How can a small helical protein cover a patch of nonpolar side chains while also satisfying the polar groups around it? That is the problem posed by this site on a DUF2487 domain-containing protein from Bacillaceae, where prolines, leucines and aromatic rings lie among serines, glutamines and charged residues. Burying nonpolar surface is generally favorable, but burying a polar group costs energy unless a new partner replaces the water it loses.

The target sequence is: MKWVPQDIDMYLQAKEYVDTAVLPLLPVSFDEDMKQTASMTEFITILSIQLERQLKGRLLLLPGFSYLKSVEEDKLVEHLKVWETKILQKGFKHVFYVTSDSQWKTRENDLNGPLIWLPSLPLENMDEQYKTSILEEQVKQLLNIFIQKWRENEEM

The starting design, a 71-residue minibinder, is: NPTKAERIASLLESTEIDVEAILEWGAEQLENAADNGDDDDEVEKIISFTALTIAKNLEDFLIRVREILEE

A model of the two together, with the target as the first chain:
């Protein structure tokens, strides 16, 4: 289920079956890495939509958490914890974070929900055949990692 | 205002962190492929994607360094 009114109507009718929230982490930078953060955001957005298509019976894909990379990491973690607390209080059993920003790899222990880190690849300079093959493989890898972490996170 | 040298040093540090993360990810996917009994074609795709992603990160770094030096 996606963050659109029609899907929210379905979620409200079937809350007990939609136990997982996914929050993409979308970096924005106005420094030397501006183009790289745009590529990360594009790539993670595409993969998150495909993940939802594969698992849409159990999962609510939230709007991306957009953040400035220049903001102190501790402040970003505090903001994510507000989201996490609210999501868990709403009755979601699982909260997953999906990102290509490497700075989150050192902060995953500060969050209760699993963090999935993926390499991002700039799509704008690729052959269409190569791009399609790469995206299909990345969706497969994301799905495999998600299912593994989902099984691990179901153990309380 | 940061100097050209400081800007390049920051880019180098972030690129090293990203490349290390990609290598760790690739190694994890190869372990998962072995555990799942995936065939040689799937293993080759993981290796090729990991290598391509690293090459693109290094290319972007080199391009950005050249741009800074030419300002």
């Amino acid at each position: 289920m996606k963050w659109v009114p029609q899907d929210i109507d379905m979620y409200l009718q079937a809350k007990e079956y939609v136990d997982t929230a996914v929050l993409p982490l979308l970096p924005v930078s106005f420094d030397e890495d501006m183009k790289q953060t745009a590529s990360m955001t594009e790539f993670i957005t595409i993969l998150s939509i495909q993940l939802e298509r594969q698992l849409k019976g159990r999962l609510l894909l939230l709007p991306g958490f957009s953040y400035l990379k220049s903001v102190e990491e501790d402040k970003l973690v505090e903001h994510l914890k507000v989201w996490e607390t609210k999501i868990l209080q709403k009755g979601f059993k699982h909260v997953f974070y999906v990102t290509s920003d490497s700075q989150w790899k050192t902060r995953e222990n500060d969050l209760n929900g699993p963090l999935i880190w993926l390499p991002s690849l700039p799509l704008e300079n690729m052959d269409e055949q190569y791009k399609t093959s790469i995206l299909e493989e990345q969706v497969k890898q994301l799905l495999n990692i998600f299912i593994q972490k989902w099984r691990e996170n179901e153990e309380m | 205002n940061p100097t050209k040298a400081e800007r390049i040093a920051s880019l180098l540090e972030s690129t090293e962190i990203d490349v290390e993360a990609i290598l760790e990810w690739g190694a994890e996917q190869l372990e998962n492929a072995a555990d799942n009994g995936d065939d040689d074609d799937e293993v080759e795709k993981i290796i090729s994607f990991t290598a391509l992603t690293i090459a693109k990160n290094l290319e972007d770094f080199l391009i950005r360094v050249r741009e800074i030096l030419e300002e």

All structures and binding effects described here are computed, not measured.

The binder faces the target with its first two helices. Each round applies one or more mutations to the best design so far and is judged against that design. Mutated positions always belong to the binder.

Round 1 makes R7K and R64H, and the resulting binder is expected to bind far less avidly than the starting design. Binder Arg7 on helix 1 and Arg64 on helix 2 both form salt bridges with target Glu32. The variant cannot be placed reliably, so its contacts are unknown. Lysine lacks arginine's broad guanidinium group and histidine is mostly uncharged, which suggests weaker pairing with the acid.

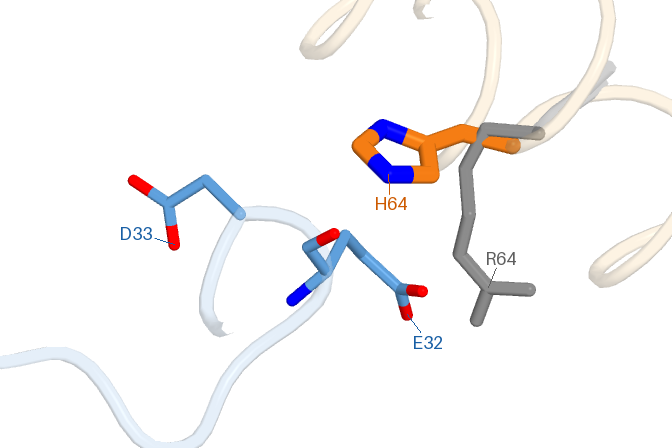
R64H laid onto the earlier design's pose, with the old side chain gray, the new one orange, and target Glu32 and Asp33 blue. Throughout, dashed lines are the polar contacts of just the one model drawn; the discussion ignores those that don't recur across predictions.

In round 2, R7A with L52F is predicted to be detrimental to binding. Alanine cannot keep the salt bridge to target Glu32, and phenylalanine may be too bulky where binder Leu52 rests against target Leu121 and Tyr130. The modelled arrangement is uncertain, and either mutation could be responsible.

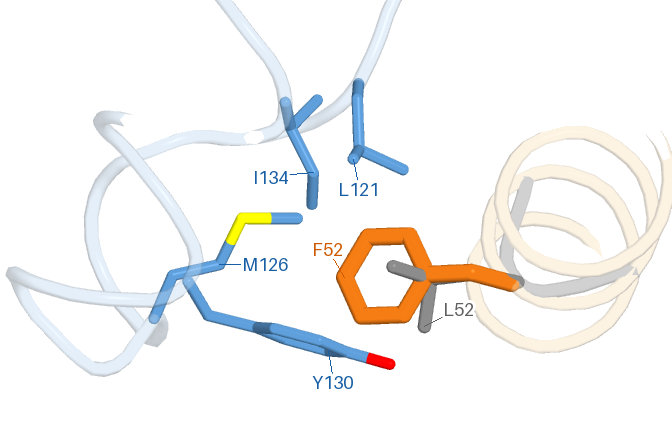
L52F laid onto the earlier design's pose, with target Leu121, Met126, Tyr130 and Ile134.

Round 3 pairs S10R with K56Y, which, per the model, probably enhances recognition of the target. Position 10 has no lasting contact before or after. On helix 2, binder Lys56 lies against the target's loop residues Leu121 and Pro122, and tyrosine keeps both while reaching target Met126. A ring plausibly covers this nonpolar surface better than a flexible, charged chain, although its effect is not isolated. Both mutations are carried forward.

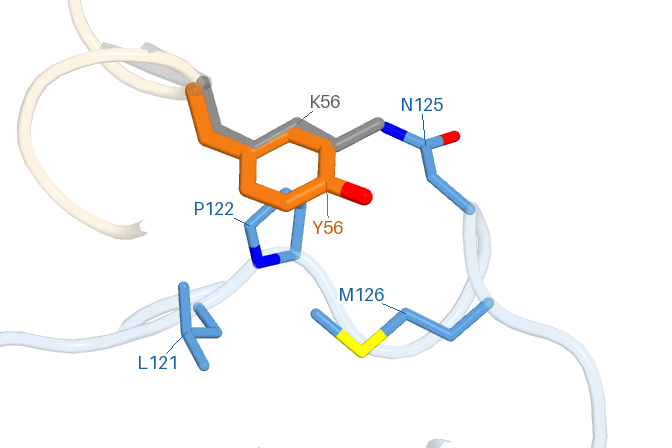
K56Y with target Leu121, Pro122 and Met126.

Round 4 combines L11K and A21L, and the prediction marks the pair as strongly affinity-reducing. Beforehand, binder Leu11 leans on target Glu32, and binder Ala21 fits against target Lys105 and Trp117. No dependable structure emerges for the variant. One possibility is that leucine overfills a space suited to alanine's methyl group.

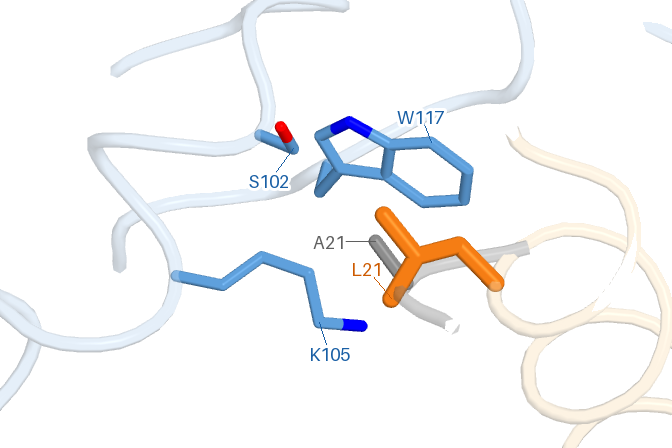
A21L with target Ser102, Lys105 and Trp117.

In round 5, the F49Y variant shows better predicted binding. Binder Phe49, on helix 2, nestles among target Pro119, Leu121, Ile134 and Gln138. Tyrosine preserves that packing and adds a hydrogen bond to the backbone of target Pro119. Proline has no backbone NH, so the partner is its carbonyl oxygen. The gain likely comes from satisfying this oxygen without giving up the ring's fit. F49Y is kept.

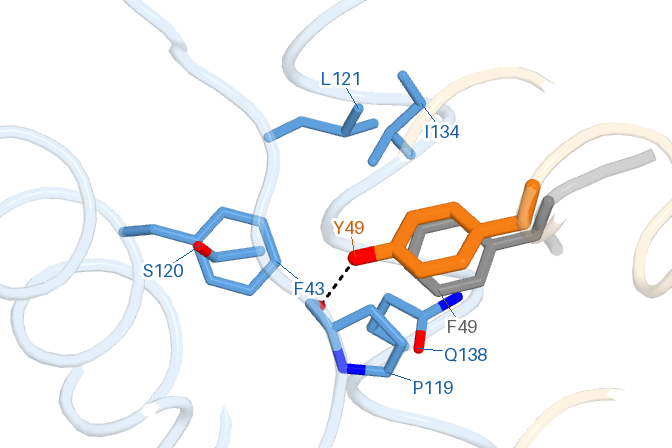
F49Y with target Pro119, Leu121, Ile134 and Gln138.

Round 6 tests N57Y, and in simulations this variant binds far less favorably than the best design so far. Binder Asn57 hydrogen-bonds to target Gln36, whereas the tyrosine variant has no trustworthy placement. The much larger ring may not fit among its present neighbors.

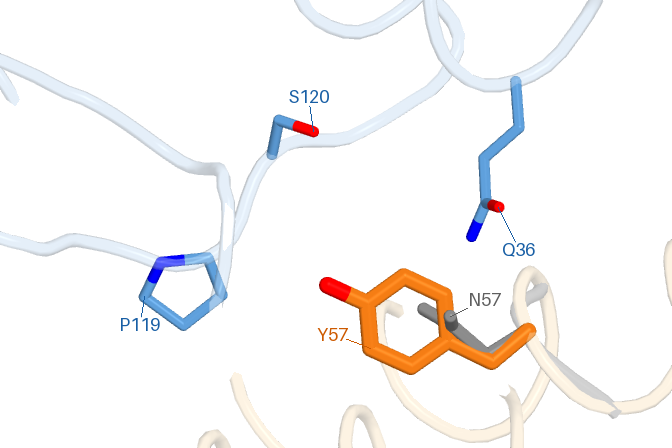
N57Y laid onto the earlier design's pose, with target Gln36, Pro119 and Ser120.

With I17A and I22A in round 7, the binder is expected to bind less avidly. Position 17 only grazes target Ser102 with either side chain. Binder Ile22 presses against target Pro119, while alanine only just reaches that proline and target Trp117. Lost nonpolar packing is a reasonable explanation, though both mutations may contribute.

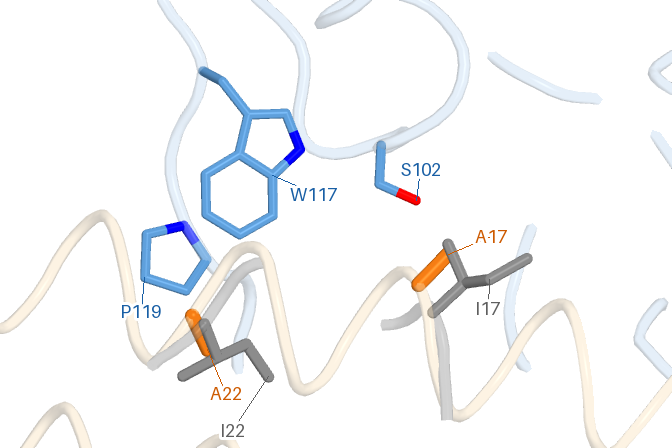
I22A and I17A with target Ser102, Trp117 and Pro119.

Round 8 applies I17A with L52M, which is predicted to harm binding. Position 17 still brushes target Ser102, and binder Met52 meets target Leu121 and Tyr130 just as leucine does. The contacts do not explain the decline.

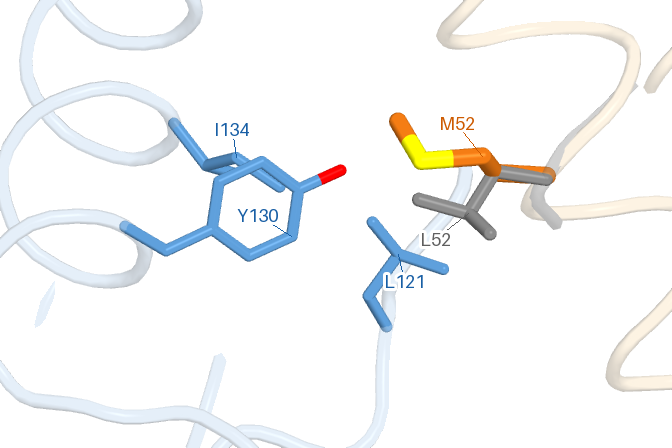
L52M with target Leu121, Tyr130 and Ile134.

Round 9 brings W25F and T53A, which the model says probably impair recognition. Binder Phe25 retains tryptophan's contacts with target Trp117 and Pro119 and adds target Leu118. Alanine at 53 largely withdraws from target Pro119 and Leu121, which threonine covers. Elsewhere, binder Glu42 gains a hydrogen bond to target Gln141, while binder Tyr56 loses target Leu121. Shrinking two side chains together may leave the interface too loosely filled.

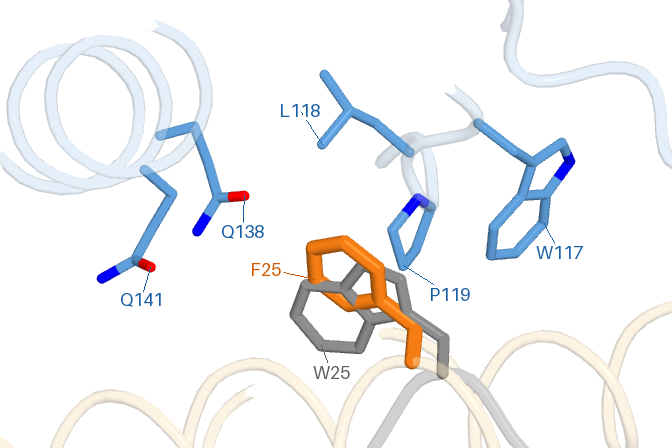
W25F with target Trp117, Leu118 and Pro119.

For I22A with E59D, in round 10, the computed verdict is a large reduction in affinity. Alanine again trades the packing of binder Ile22 for glancing contact with target Trp117 and Pro119. Neither acid at position 59 engages the target consistently, but aspartate is a poorer helix former than glutamate and could unsettle helix 2.

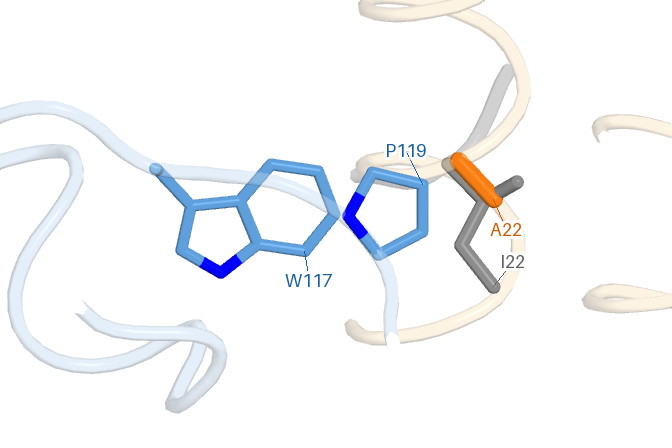
I22A with target Trp117 and Pro119.

In round 11, the variant with E24L and Y56N shows much poorer predicted binding. Binder Glu24 has only a marginal contact with target Lys105, and leucine holds none. Binder Asn56 keeps target Pro122 but loses target Leu121, as does binder Leu52. Uncovering that nonpolar side chain may be costly, and removing an acid near a target lysine could add to the loss.

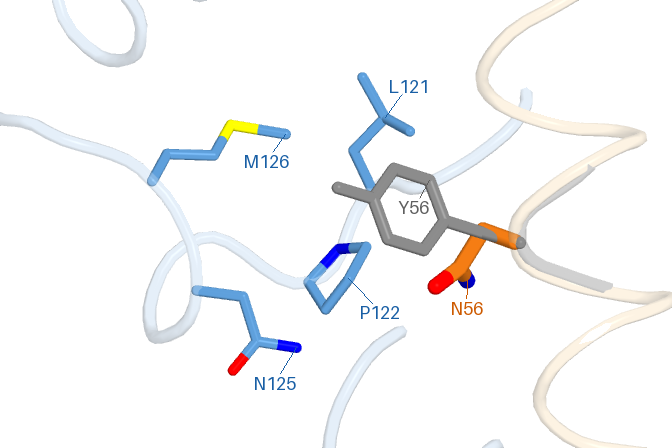
Y56N with target Leu121, Pro122 and Met126.

Round 12 introduces D18N and Y49Q, and the simulated complex forms less favorably. Binder Asp18 hydrogen-bonds to target Gln36 and Ser102, whereas asparagine merely skims target Gln36 and Met40. Binder Gln49 gives up tyrosine's backbone hydrogen bond and ring packing, making only faint contact with target Glu137 and Gln138. Binder Ser14 and Thr15 pick up hydrogen bonds to target Gln36, but packing is also lost at binder Ala21, Lys45 and Leu52. The new contacts apparently cannot replace the old.

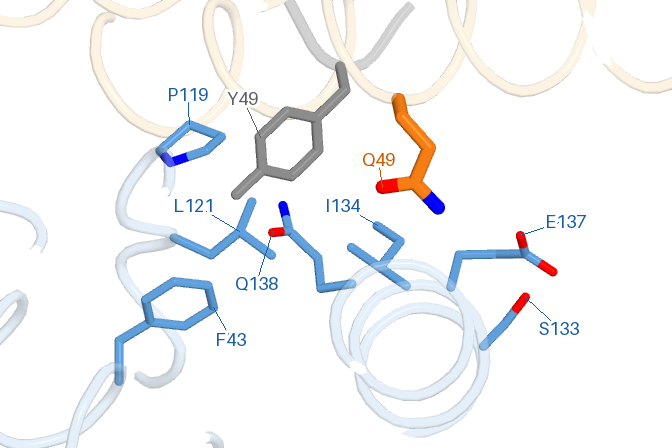
Y49Q with target Pro119, Leu121, Ile134, Glu137 and Gln138.

Round 13 joins T53A and N57Y, and this binder is expected to bind more avidly than the best design so far. Binder Ala53 keeps target Pro119 but releases target Leu121. Position 57 exchanges its hydrogen bond to target Gln36 for one to target Ser120, and its ring settles against target Met40. Binder Tyr56 also gains a hydrogen bond to target Ser39, while binder Trp25 and Arg64 reach target Leu118 and Asp33, respectively. Both mutations are carried forward.

Recall that N57Y alone, on the same design, is predicted to be very damaging. Positions 53 and 57 lie one helical turn apart, so trimming threonine plausibly makes room for the ring. A mutation's value can depend on its neighbor.

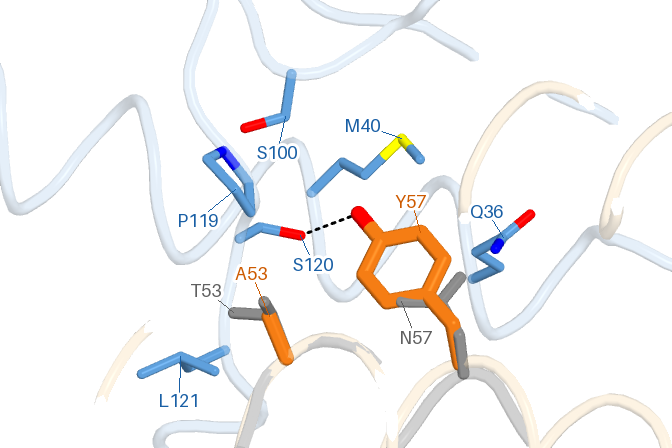
N57Y and T53A with target Gln36, Met40, Pro119, Ser120 and Leu121.

In round 14, E42K is predicted to be roughly neutral for binding. Binder Glu42 forms a salt bridge with target Lys140 and a hydrogen bond with target Gln141, but sits near the like charge of target Glu137. Lysine simply rests against target Gln141, while binder Arg64 loses its hold on target Glu32 and Asp33 and approaches target Lys35. Relieved repulsion may offset the lost attractions. The mutation is not kept.

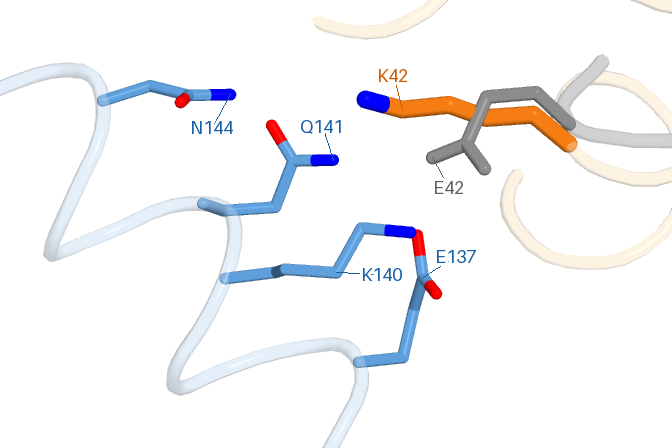
E42K with target Glu137, Lys140 and Gln141.

Round 15 tests I17A alone, and per the model it probably impairs recognition. Only a light touch on target Ser102 disappears, which hardly explains the result. Still, it suggests that I17A may share responsibility for the declines in rounds 7 and 8.

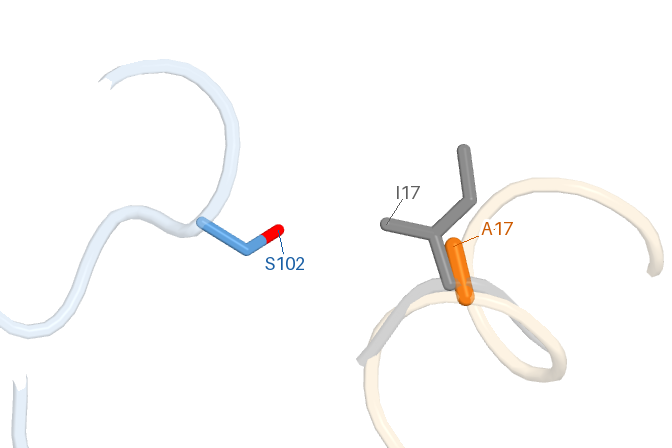
I17A with target Ser102.

Round 16 makes D18Q and A53V, a pair computed to be strongly affinity-reducing. Beforehand, binder Asp18 hydrogen-bonds to target Ser102 and binder Ala53 abuts target Pro119. The new contacts cannot be assigned with confidence. Glutamine changes both charge and reach, and valine, branched like threonine, may crowd binder Tyr57.

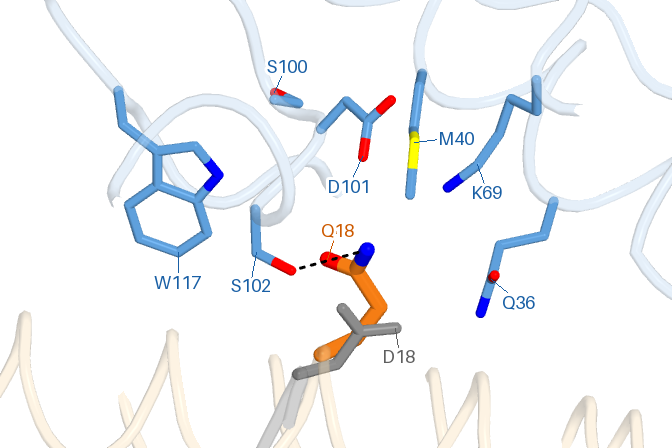
D18Q with target Gln36, Ser100, Asp101 and Ser102.

In round 17, the variant carrying S14N and Y57N shows poorer modelled binding. Position 14 has no persistent target partner in either form. Binder Asn57 scarcely reaches target Gln36 and forfeits tyrosine's contacts with target Met40 and Ser120. Binder Ala53 also leaves target Pro119, and binder Arg64 leaves target Glu32 and Asp33. This fits the idea that the small residue at 53 and the ring at 57 work together.

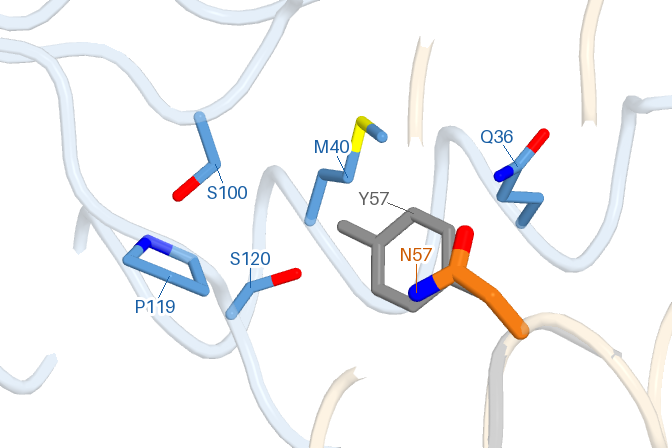
Y57N with target Gln36, Met40, Pro119 and Ser120.

Round 18 combines A53L and Y57R, and in simulations the variant binds far less favorably. Its placement is too uncertain to show what becomes of the contacts with target Pro119, Met40 and Ser120. Leucine may overfill the space beside the proline, while arginine brings a charge to where a ring meets methionine.

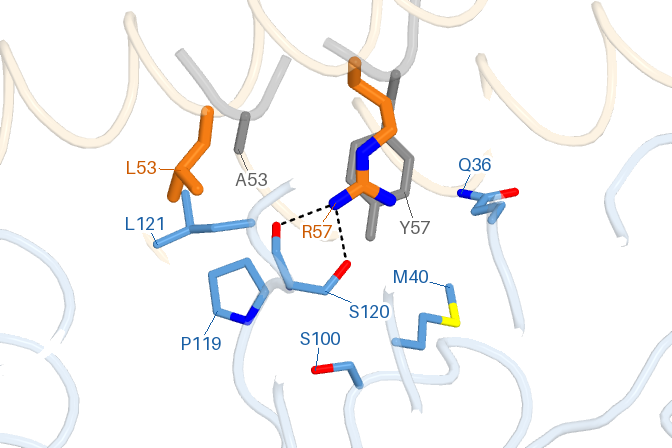
Y57R and A53L with target Met40, Pro119 and Ser120.

With I17V and Y56A in round 19, the binder is expected to bind less avidly. Valine, like isoleucine, just skirts target Ser102. Binder Ala56 still meets target Pro122 but cannot hydrogen-bond to target Ser39, and binder Arg64 slips off target Asp33. Losing tyrosine is a plausible cause, but position 17 has already shown that it can matter.

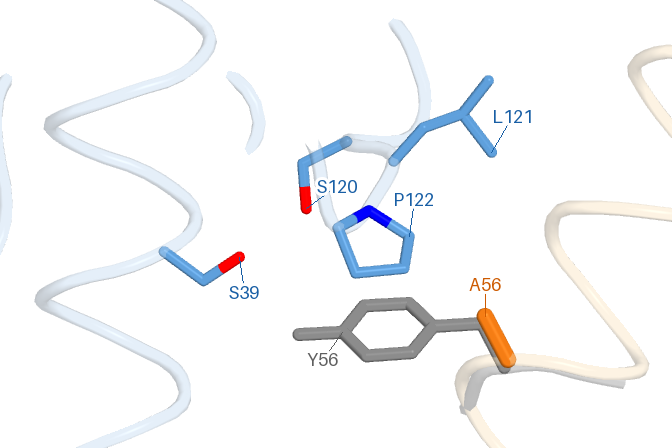
Y56A with target Ser39, Ser120, Leu121 and Pro122.

The best design overall comes from round 13. It carries S10R, F49Y, T53A, K56Y and N57Y, has a confidently modelled interface, and is predicted to bind far better than the start.

Its sequence is: NPTKAERIARLLESTEIDVEAILEWGAEQLENAADNGDDDDEVEKIISYTALAIAYYLEDFLIRVREILEE

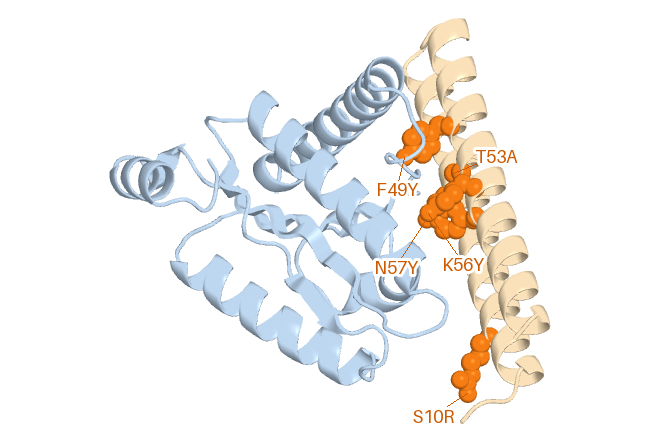
The whole final complex, with the target pale blue, the binder pale orange, and side chains that differ from the start as orange spheres.

The predictions favor a binder that covers the target's stretch from Trp117 to Pro122 with close packing and well-placed hydroxyl groups. On binder helix 2, that means tyrosine at 49, bonding to the backbone of target Pro119; tyrosine at 56, meeting target Pro122 and Ser39; and tyrosine at 57, meeting target Met40 and Ser120, provided position 53 is small. Binder Leu52 covers target Leu121 and Tyr130. The evidence is cleanest for Tyr49, since most other mutations come in pairs.

On binder helix 1, the favored design keeps small Ala21 and bulky, nonpolar Ile22 and Trp25 around target Trp117 and Pro119. It also keeps binder Asp18 as a hydrogen-bond partner for target Ser102, and binder Ile17 despite its slight contact. Arginines at binder positions 7 and 64 suit the target's acidic Glu32 and Asp33, whereas position 42 tolerates a charge reversal. The predictions argue against shrinking the nonpolar side chains of helix 1, replacing the interface tyrosines with nonaromatic residues, or crowding positions 21 and 53.